# Designing a minibinder against EngB

The target is the probable GTP-binding protein EngB from Syntrophomonas wolfei subsp. wolfei.

Target sequence: MELKIKKAELEGIYVDINQLPVGNIPEIALAGRSNVGKSSLINKICNRKNLAKSSSTPGKTRTINYYLINDQWFMVDLPGYGYARVSREEKARWKKMVEAYLSQREQLRGVIQLLDIRHEPGENDILMKDWLLHLQIPVLVVATKADKLSRGARMKHIAIIRKTLDLPEMPLVFSAQSGDGVEELKAALAELL

Starting binder sequence: MREIFKTKLMKQFWYALNSVETLEQAKKAYEEILKQVDTEELKENAKEVYEKYLKAKEILNKF

Predicted complex (target, then binder):
Amino acid sequence: MELKIKKAELEGIYVDINQLPVGNIPEIALAGRSNVGKSSLINKICNRKNLAKSSSTPGKTRTINYYLINDQWFMVDLPGYGYARVSREEKARWKKMVEAYLSQREQLRGVIQLLDIRHEPGENDILMKDWLLHLQIPVLVVATKADKLSRGARMKHIAIIRKTLDLPEMPLVFSAQSGDGVEELKAALAELL
Amino acid sequence: MREIFKTKLMKQFWYALNSVETLEQAKKAYEEILKQVDTEELKENAKEVYEKYLKAKEILNKF
């Protein structure tokens, strides 16, 4: 199947689950550590430079960001997990927001879980994968920033990621910088829709 | 769609579980649905939904 992204626009930036768009428009969400490259991935596959903006600034309010694709489905950028310097209240707010989304959003078709290809998955990556599996949400694991490794090293690193997360398939190799994996990611998105 | 959303009764139960603030309230919601259903199949479905809720809460607490 082929997914062509002809139109992408910011639908909204939300701080509360009750603000999310009403209706049955399909959704695919992005999950990952802060700074794993979620915004760069969104911009690259949508062929835009500044549609999605980085949220790496410490202390910034955590949001769920909705991007309407081809007037037909939402790409949903969830707030990143694993910030080292967050208050207990901020962490609790993250948990409540993401739990409500993942547990109750019926139009959610799947989650793209992003990992930096250079690193073994951490505890929060394993927890997120287990949470999604338990909630019976389809998961596609994408290993980002592949341009930082030689092609030979990429194979070693994705094998480690596959083993650590107990994945049935190899992670998808992706680079926003080089464009590696863009067409493969679009094909996978089409299958989730 | 996810299995928990395929029947109206189990979907309503799932939403009830996710609307409470404590595990004790969740247990009471489970006990209430068991009074409403009258087949072993429905009781087993409710048990599976409740157990998924409990496991999801356990994982969330580890973050």

All structures and outcomes here are computed estimates, and only experiments could confirm them.

## Round 1: Position 14

Methionine in place of Trp14, in the binder's first helix, is predicted to be very harmful. Tryptophan lies against the target's Ser103 and Leu135 and hydrogen-bonds to the Ser103 backbone, whereas methionine only grazes Ser103. Binder residues Arg2 and Tyr15 also lose hydrogen bonds. Methionine has neither a broad ring nor an NH donor, which probably explains the loss. The starting design remains the incumbent, the best design so far.

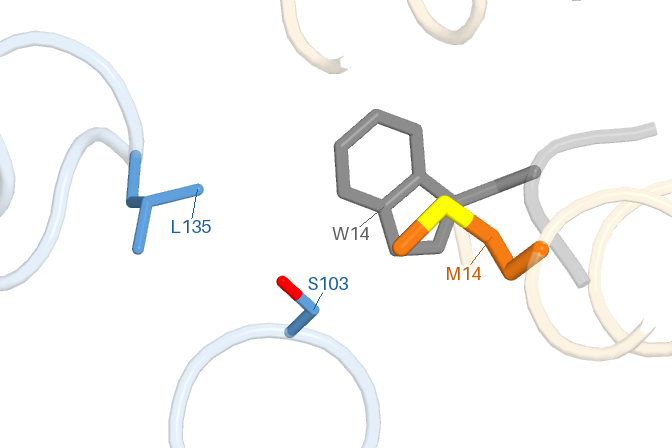
Methionine (orange) in place of Trp14 (gray), with the target's Ser103 and Leu135 in blue. In every panel, a dashed line is a polar contact in that particular model; the discussion ignores those that don't recur across predictions.

## Round 2: Position 2

Glycine in place of Arg2, in the binder's N-terminal loop, is predicted to be harmless, but brings no gain and is not kept. Arginine hydrogen-bonds to the target's backbone at Leu102, Arg105 and Leu135 and rests on Gln136 and Ile137. Glycine merely brushes Gln136, and the salt bridge from binder Lys11 to target Glu106 disappears too. New contacts may compensate: the binder's Ile4 and Phe5 settle on target Gln136, and its Asn18 on Ser103.

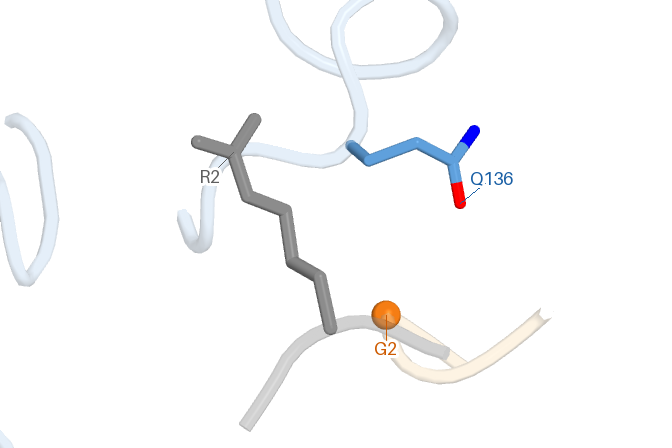
Glycine in place of Arg2 near the target's Gln136, with the old binder laid onto the new pose.

## Round 3: Position 3

Tryptophan in place of Glu3, in the same loop, is inferior by the score and is dropped. The ring does pack against the target's Gln136, which glutamate hardly reaches. However, the neighboring Arg2 loses its own contact with Gln136 and its hydrogen bonds to target Leu102 and Leu135. Since removing Arg2 altogether is tolerated, those losses are an incomplete explanation; the bulky ring may also sit awkwardly in this loop.

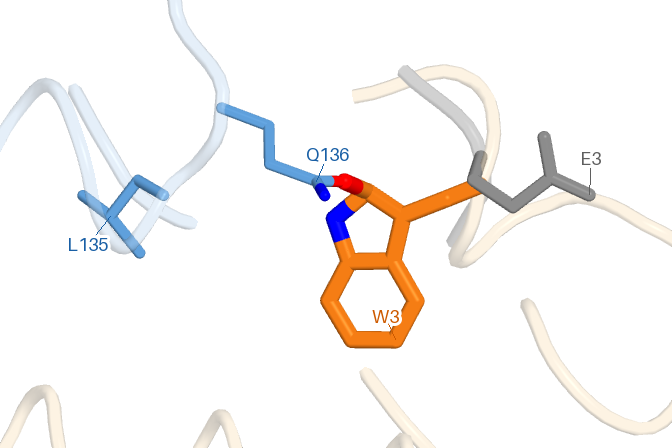
Tryptophan in place of Glu3, beside the target's Leu135 and Gln136.

## Round 4: Position 55

Serine in place of Lys55, in the binder's third helix, is predicted to be harmful, so lysine stays. Both side chains touch the target's His134, though serine has less hydrocarbon surface to offer its ring. Farther away, binder Asn18 gains a contact, while Arg2, Phe5 and Tyr15 give some up. These scattered shifts do not identify a clear cause.

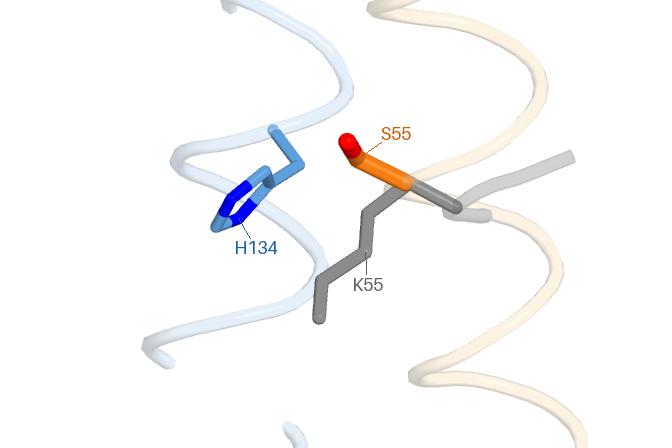
Serine in place of Lys55, next to the target's His134.

## Round 5: Position 63

With tyrosine in place of Phe63, the binder's C-terminal residue, the design is far inferior by the score, and the incumbent stands. Phenylalanine nestles among the target's Trp94, Asn124, Leu127, Met128 and Trp131. Tyrosine keeps these contacts, reaches target Lys95 and adds hydrogen bonds to the backbone of Asn124 and Met128. The contacts alone would therefore suggest an improvement. One possibility is that burying a hydroxyl in this largely nonpolar pocket costs more than the new bonds repay.

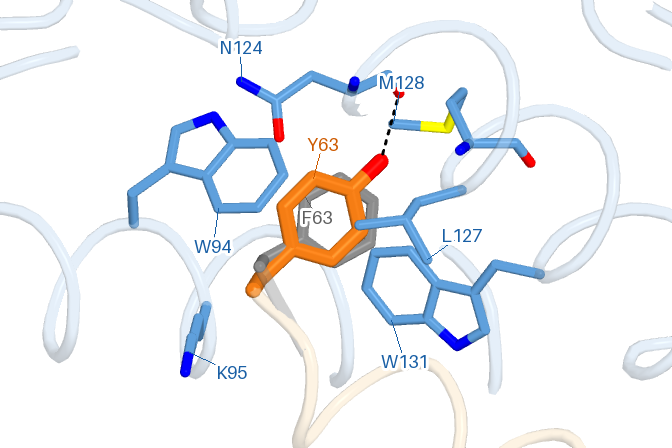
Tyrosine in place of Phe63, among the target's Trp94, Lys95, Asn124, Leu127, Met128 and Trp131.

## Round 6: Position 63

Leucine in place of Phe63 is level with the incumbent by the score and is not adopted. It keeps phenylalanine's pocket contacts except the one with target Met128, while the backbone of binder Leu60 gains a hydrogen bond to target Lys95. Taken with the tyrosine result, this suggests that nonpolar character matters more here than an aromatic ring.

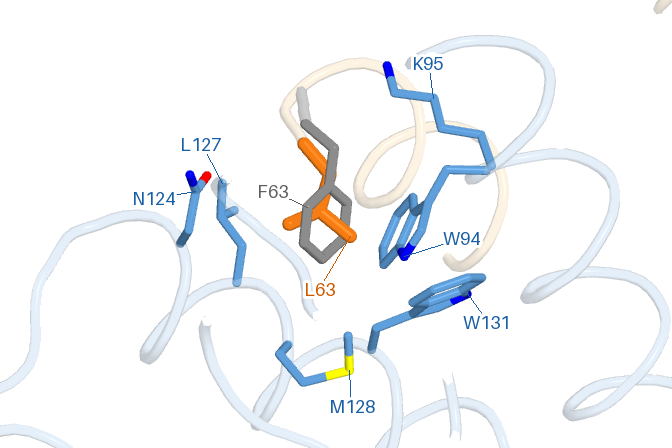
Leucine in place of Phe63, with the target's Trp94, Lys95, Asn124, Leu127, Met128 and Trp131.

## Round 7: Position 18

Phenylalanine in place of Asn18, in the binder's first helix, is predicted to be helpful, and this design becomes the incumbent. Asparagine only skims the target's Glu99, Ser103 and Gln104. Phenylalanine lies against Glu99, Ser103 and Leu135, spanning two target helices a turn along from binder Trp14. The ring probably covers surface that the small amide leaves open. Binder Ile4 and Leu60 also gain contacts, while Phe5 leaves target Glu106.

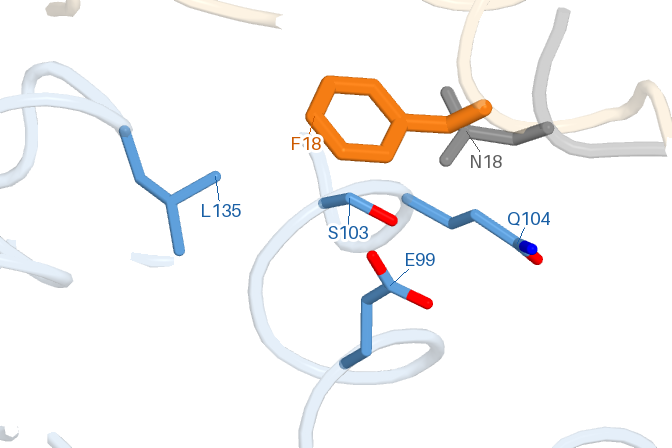
Phenylalanine in place of Asn18, facing the target's Glu99, Ser103, Gln104 and Leu135.

## Round 8: Position 14

Serine in place of Trp14 is predicted to do great harm and is discarded. Tryptophan's hydrogen bond to the target's Ser103 backbone and its packing on Leu135 both vanish, and serine makes no lasting contact. Although serine can donate a hydrogen bond, it is presumably too short to do so here. Together with methionine, it points to a need for both reach and a donor, without separating their contributions.

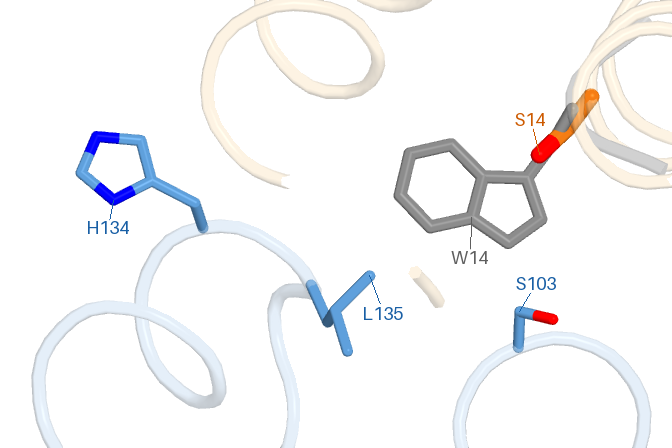
Serine in place of Trp14, near the target's Ser103, His134 and Leu135.

## Round 9: Position 60

Glycine in place of Leu60, in the binder's third helix, is predicted to be harmless, and the incumbent is retained. Leucine packs against the target's Lys95, Glu99 and Trp131, with a backbone hydrogen bond to Lys95. Glycine keeps only faint contact with Lys95 and Trp131. Binder Lys52 and Ala56 now meet target His134, which may offset the loss. A well-connected side chain can evidently be dispensable in the model.

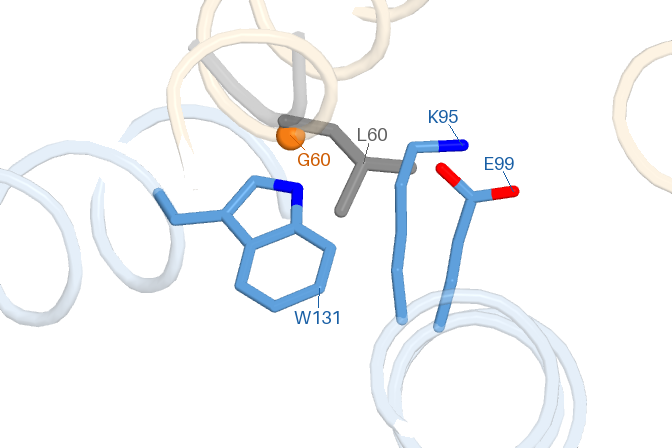
Glycine in place of Leu60, opposite the target's Lys95, Glu99 and Trp131.

## Round 10: Position 15

Asparagine in place of Tyr15, in the binder's first helix, is superior by the score and joins Phe18 in the new incumbent. Tyrosine presses against the target's Ser103, Gln104 and Glu106, all of which asparagine scarcely touches. Meanwhile, binder Arg2 gains contact with target Ser103, and binder Lys52 with His134. Perhaps a small amide suits this polar patch and lets the binder settle more comfortably, but the contacts do not establish that.

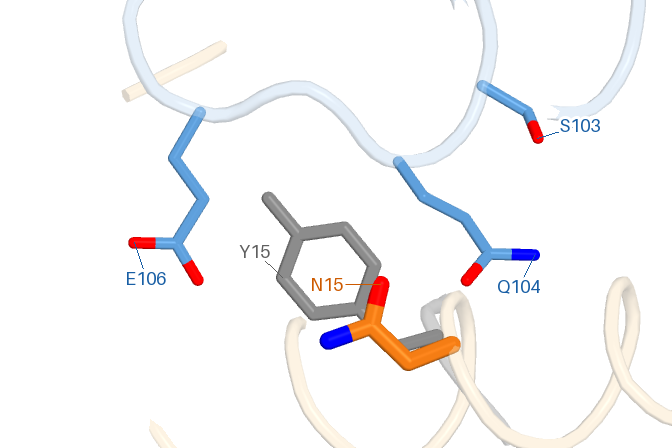
Asparagine in place of Tyr15, by the target's Ser103, Gln104 and Glu106.

## Round 11: Position 59

For valine in place of Ile59, in the binder's third helix, the score is essentially unchanged, so isoleucine stays. Valine, one carbon smaller, still meets the target's Leu127, Asp130 and Trp131 but no longer reaches His134. Binder Lys52 also leaves His134, and Ala56 loses a backbone hydrogen bond to target Trp131. Either branched nonpolar side chain seems adequate for this face of the target helix.

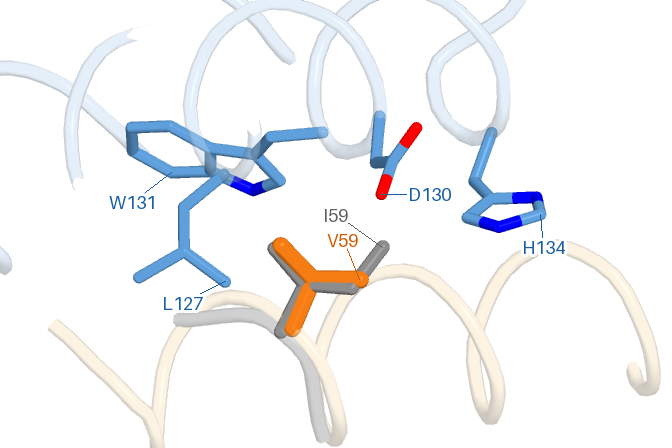
Valine in place of Ile59, against the target's Leu127, Asp130, Trp131 and His134.

## Round 12: Position 60

Tyrosine in place of Leu60 is predicted to be neutral and is not carried forward. It reproduces leucine's packing on the target's Lys95, Glu99 and Trp131, along with the backbone hydrogen bond to Lys95. Nearby, binder Phe63 gains contact with Lys95 and Ile59 loses contact with target His134. With glycine, leucine and tyrosine all comparable, side-chain size appears to matter little here.

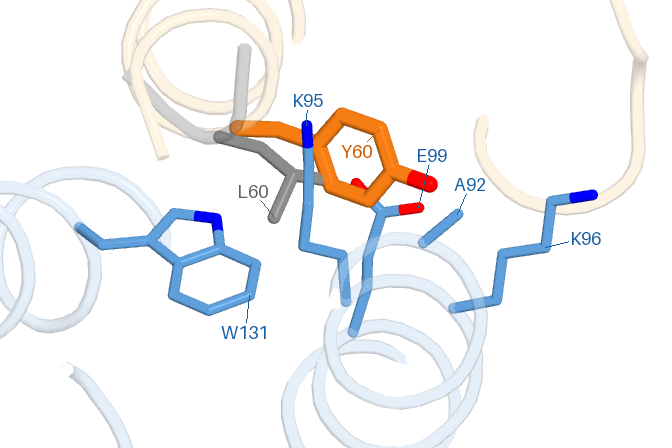
Tyrosine in place of Leu60, with the target's Ala92, Lys95, Lys96, Glu99 and Trp131.

## Round 13: Position 52

Asparagine in place of Lys52, in the binder's third helix, is predicted to be helpful and enters the incumbent. Lysine simply leans on the target's His134, while asparagine keeps that contact and adds a hydrogen bond. A short amide that can donate or accept is a natural partner for histidine, and this bond plausibly explains the gain. Elsewhere, binder Phe5 returns to target Glu106, while Arg2, Ile4 and Ala56 shed contacts.

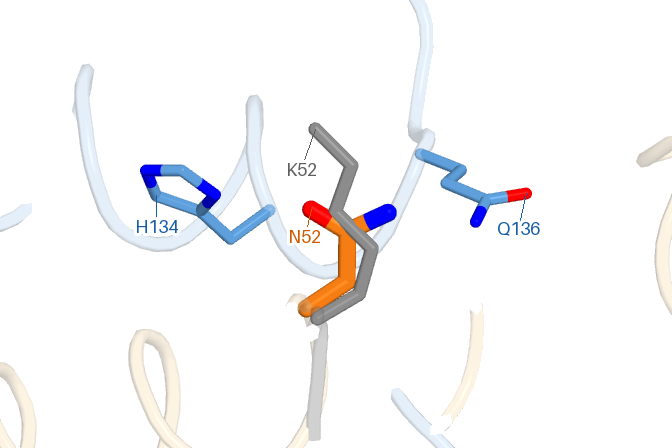
Asparagine in place of Lys52, near the target's His134 and Gln136.

## Round 14: Position 41

Aspartate in place of Glu41, in the binder's third helix, is predicted to be harmless and leaves the incumbent in place. Neither residue makes sustained contact with the target, and the only addition is between binder Arg2 and target Leu108. Shortening a side chain away from the interface while preserving its charge would be expected to do little.

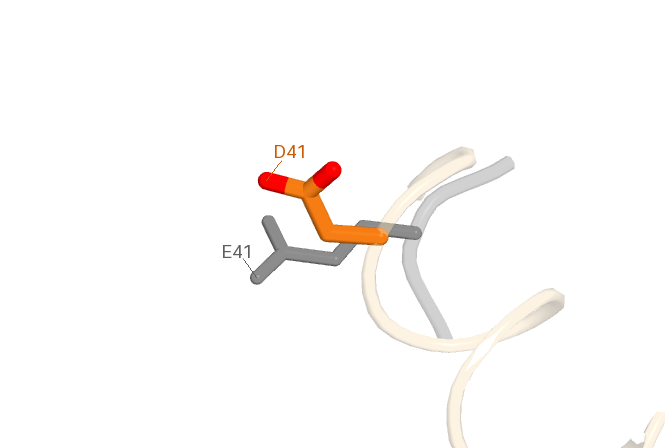
Aspartate in place of Glu41, with no target residue close enough to be drawn.

## Round 15: Position 18

Tyrosine in place of Phe18 roughly ties by the score, and phenylalanine is kept. The ring still covers the target's Glu99 and Ser103, although contact with Leu135 lapses. The earlier gain over asparagine may therefore come mainly from laying an aromatic ring on those first two residues. This more polar site accepts the same added hydroxyl that is so costly at binder position 63.

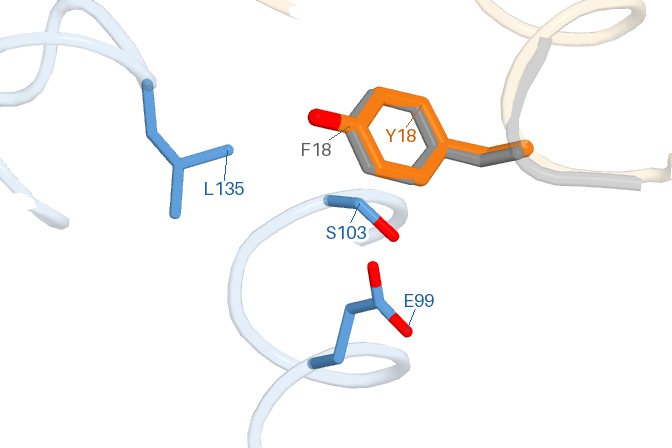
Tyrosine in place of Phe18, beside the target's Glu99, Ser103 and Leu135.

## Round 16: Position 2

Proline in place of Arg2 is predicted to be harmless, with no advantage that would displace the incumbent. All of arginine's target contacts disappear, as do binder Lys11's salt bridge to target Glu106 and binder Trp14's hydrogen bond to Ser103. In exchange, the binder's Ile4 and Asn52 engage target Gln136, and its Ala56 backbone bonds to Trp131. As with glycine, the interface seems able to rearrange without arginine. The result also hints that Trp14's bulk matters more than its hydrogen bond.

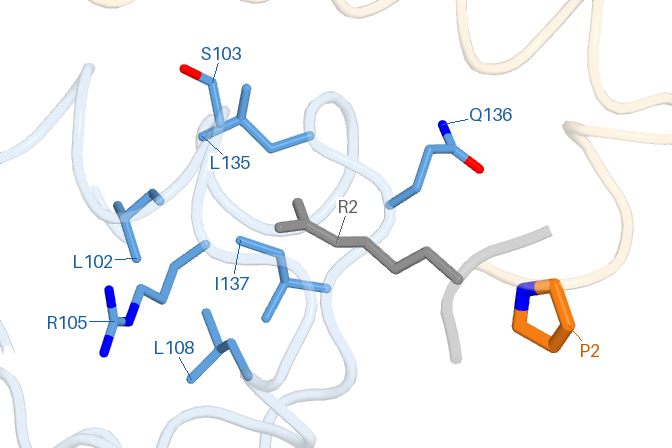
Proline in place of Arg2, with the target's Leu102, Ser103, Arg105, Leu108, Leu135, Gln136 and Ile137.

## The resulting design

The best design carries phenylalanine in place of Asn18, asparagine in place of Tyr15 and asparagine in place of Lys52. It is far superior to the starting design by the score, and its interface is predicted with confidence.

Final binder sequence: MREIFKTKLMKQFWNALFSVETLEQAKKAYEEILKQVDTEELKENAKEVYENYLKAKEILNKF

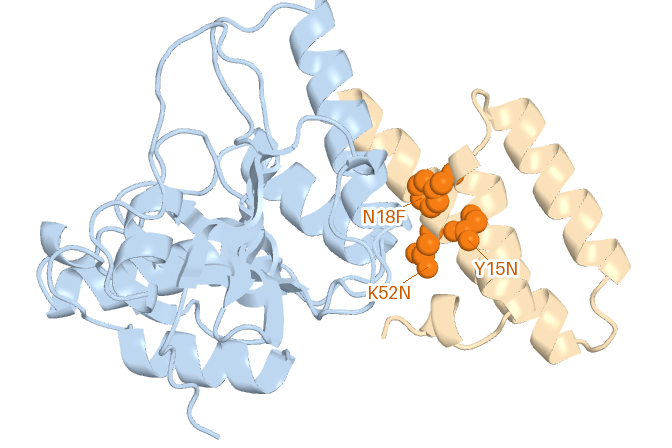
The whole final complex, with the target pale blue, the binder pale orange and the side chains that differ from the start as orange spheres.

## What this target wants from a binder

The predictions favor large rings on the target surface around Glu99, Ser103 and Leu135: tryptophan at binder position 14, and phenylalanine or tyrosine at 18. They also favor a nonpolar side chain, phenylalanine or leucine, at position 63, in the pocket lined by the target's Trp94, Leu127 and Trp131. Isoleucine or valine serves alongside it at 59.

At the polar sites, the predictions prefer asparagine at binder position 52, bonded to target His134, and lysine over serine at 55. Asparagine also beats tyrosine at 15, despite touching the target less. Binder positions 2, 41 and 60 tolerate the replacements tried.

The edits to avoid, by these predictions, are shrinking the binder's Trp14, shortening Lys55 to serine, putting tryptophan at position 3 and adding a hydroxyl to Phe63, even though that hydroxyl finds hydrogen-bond partners.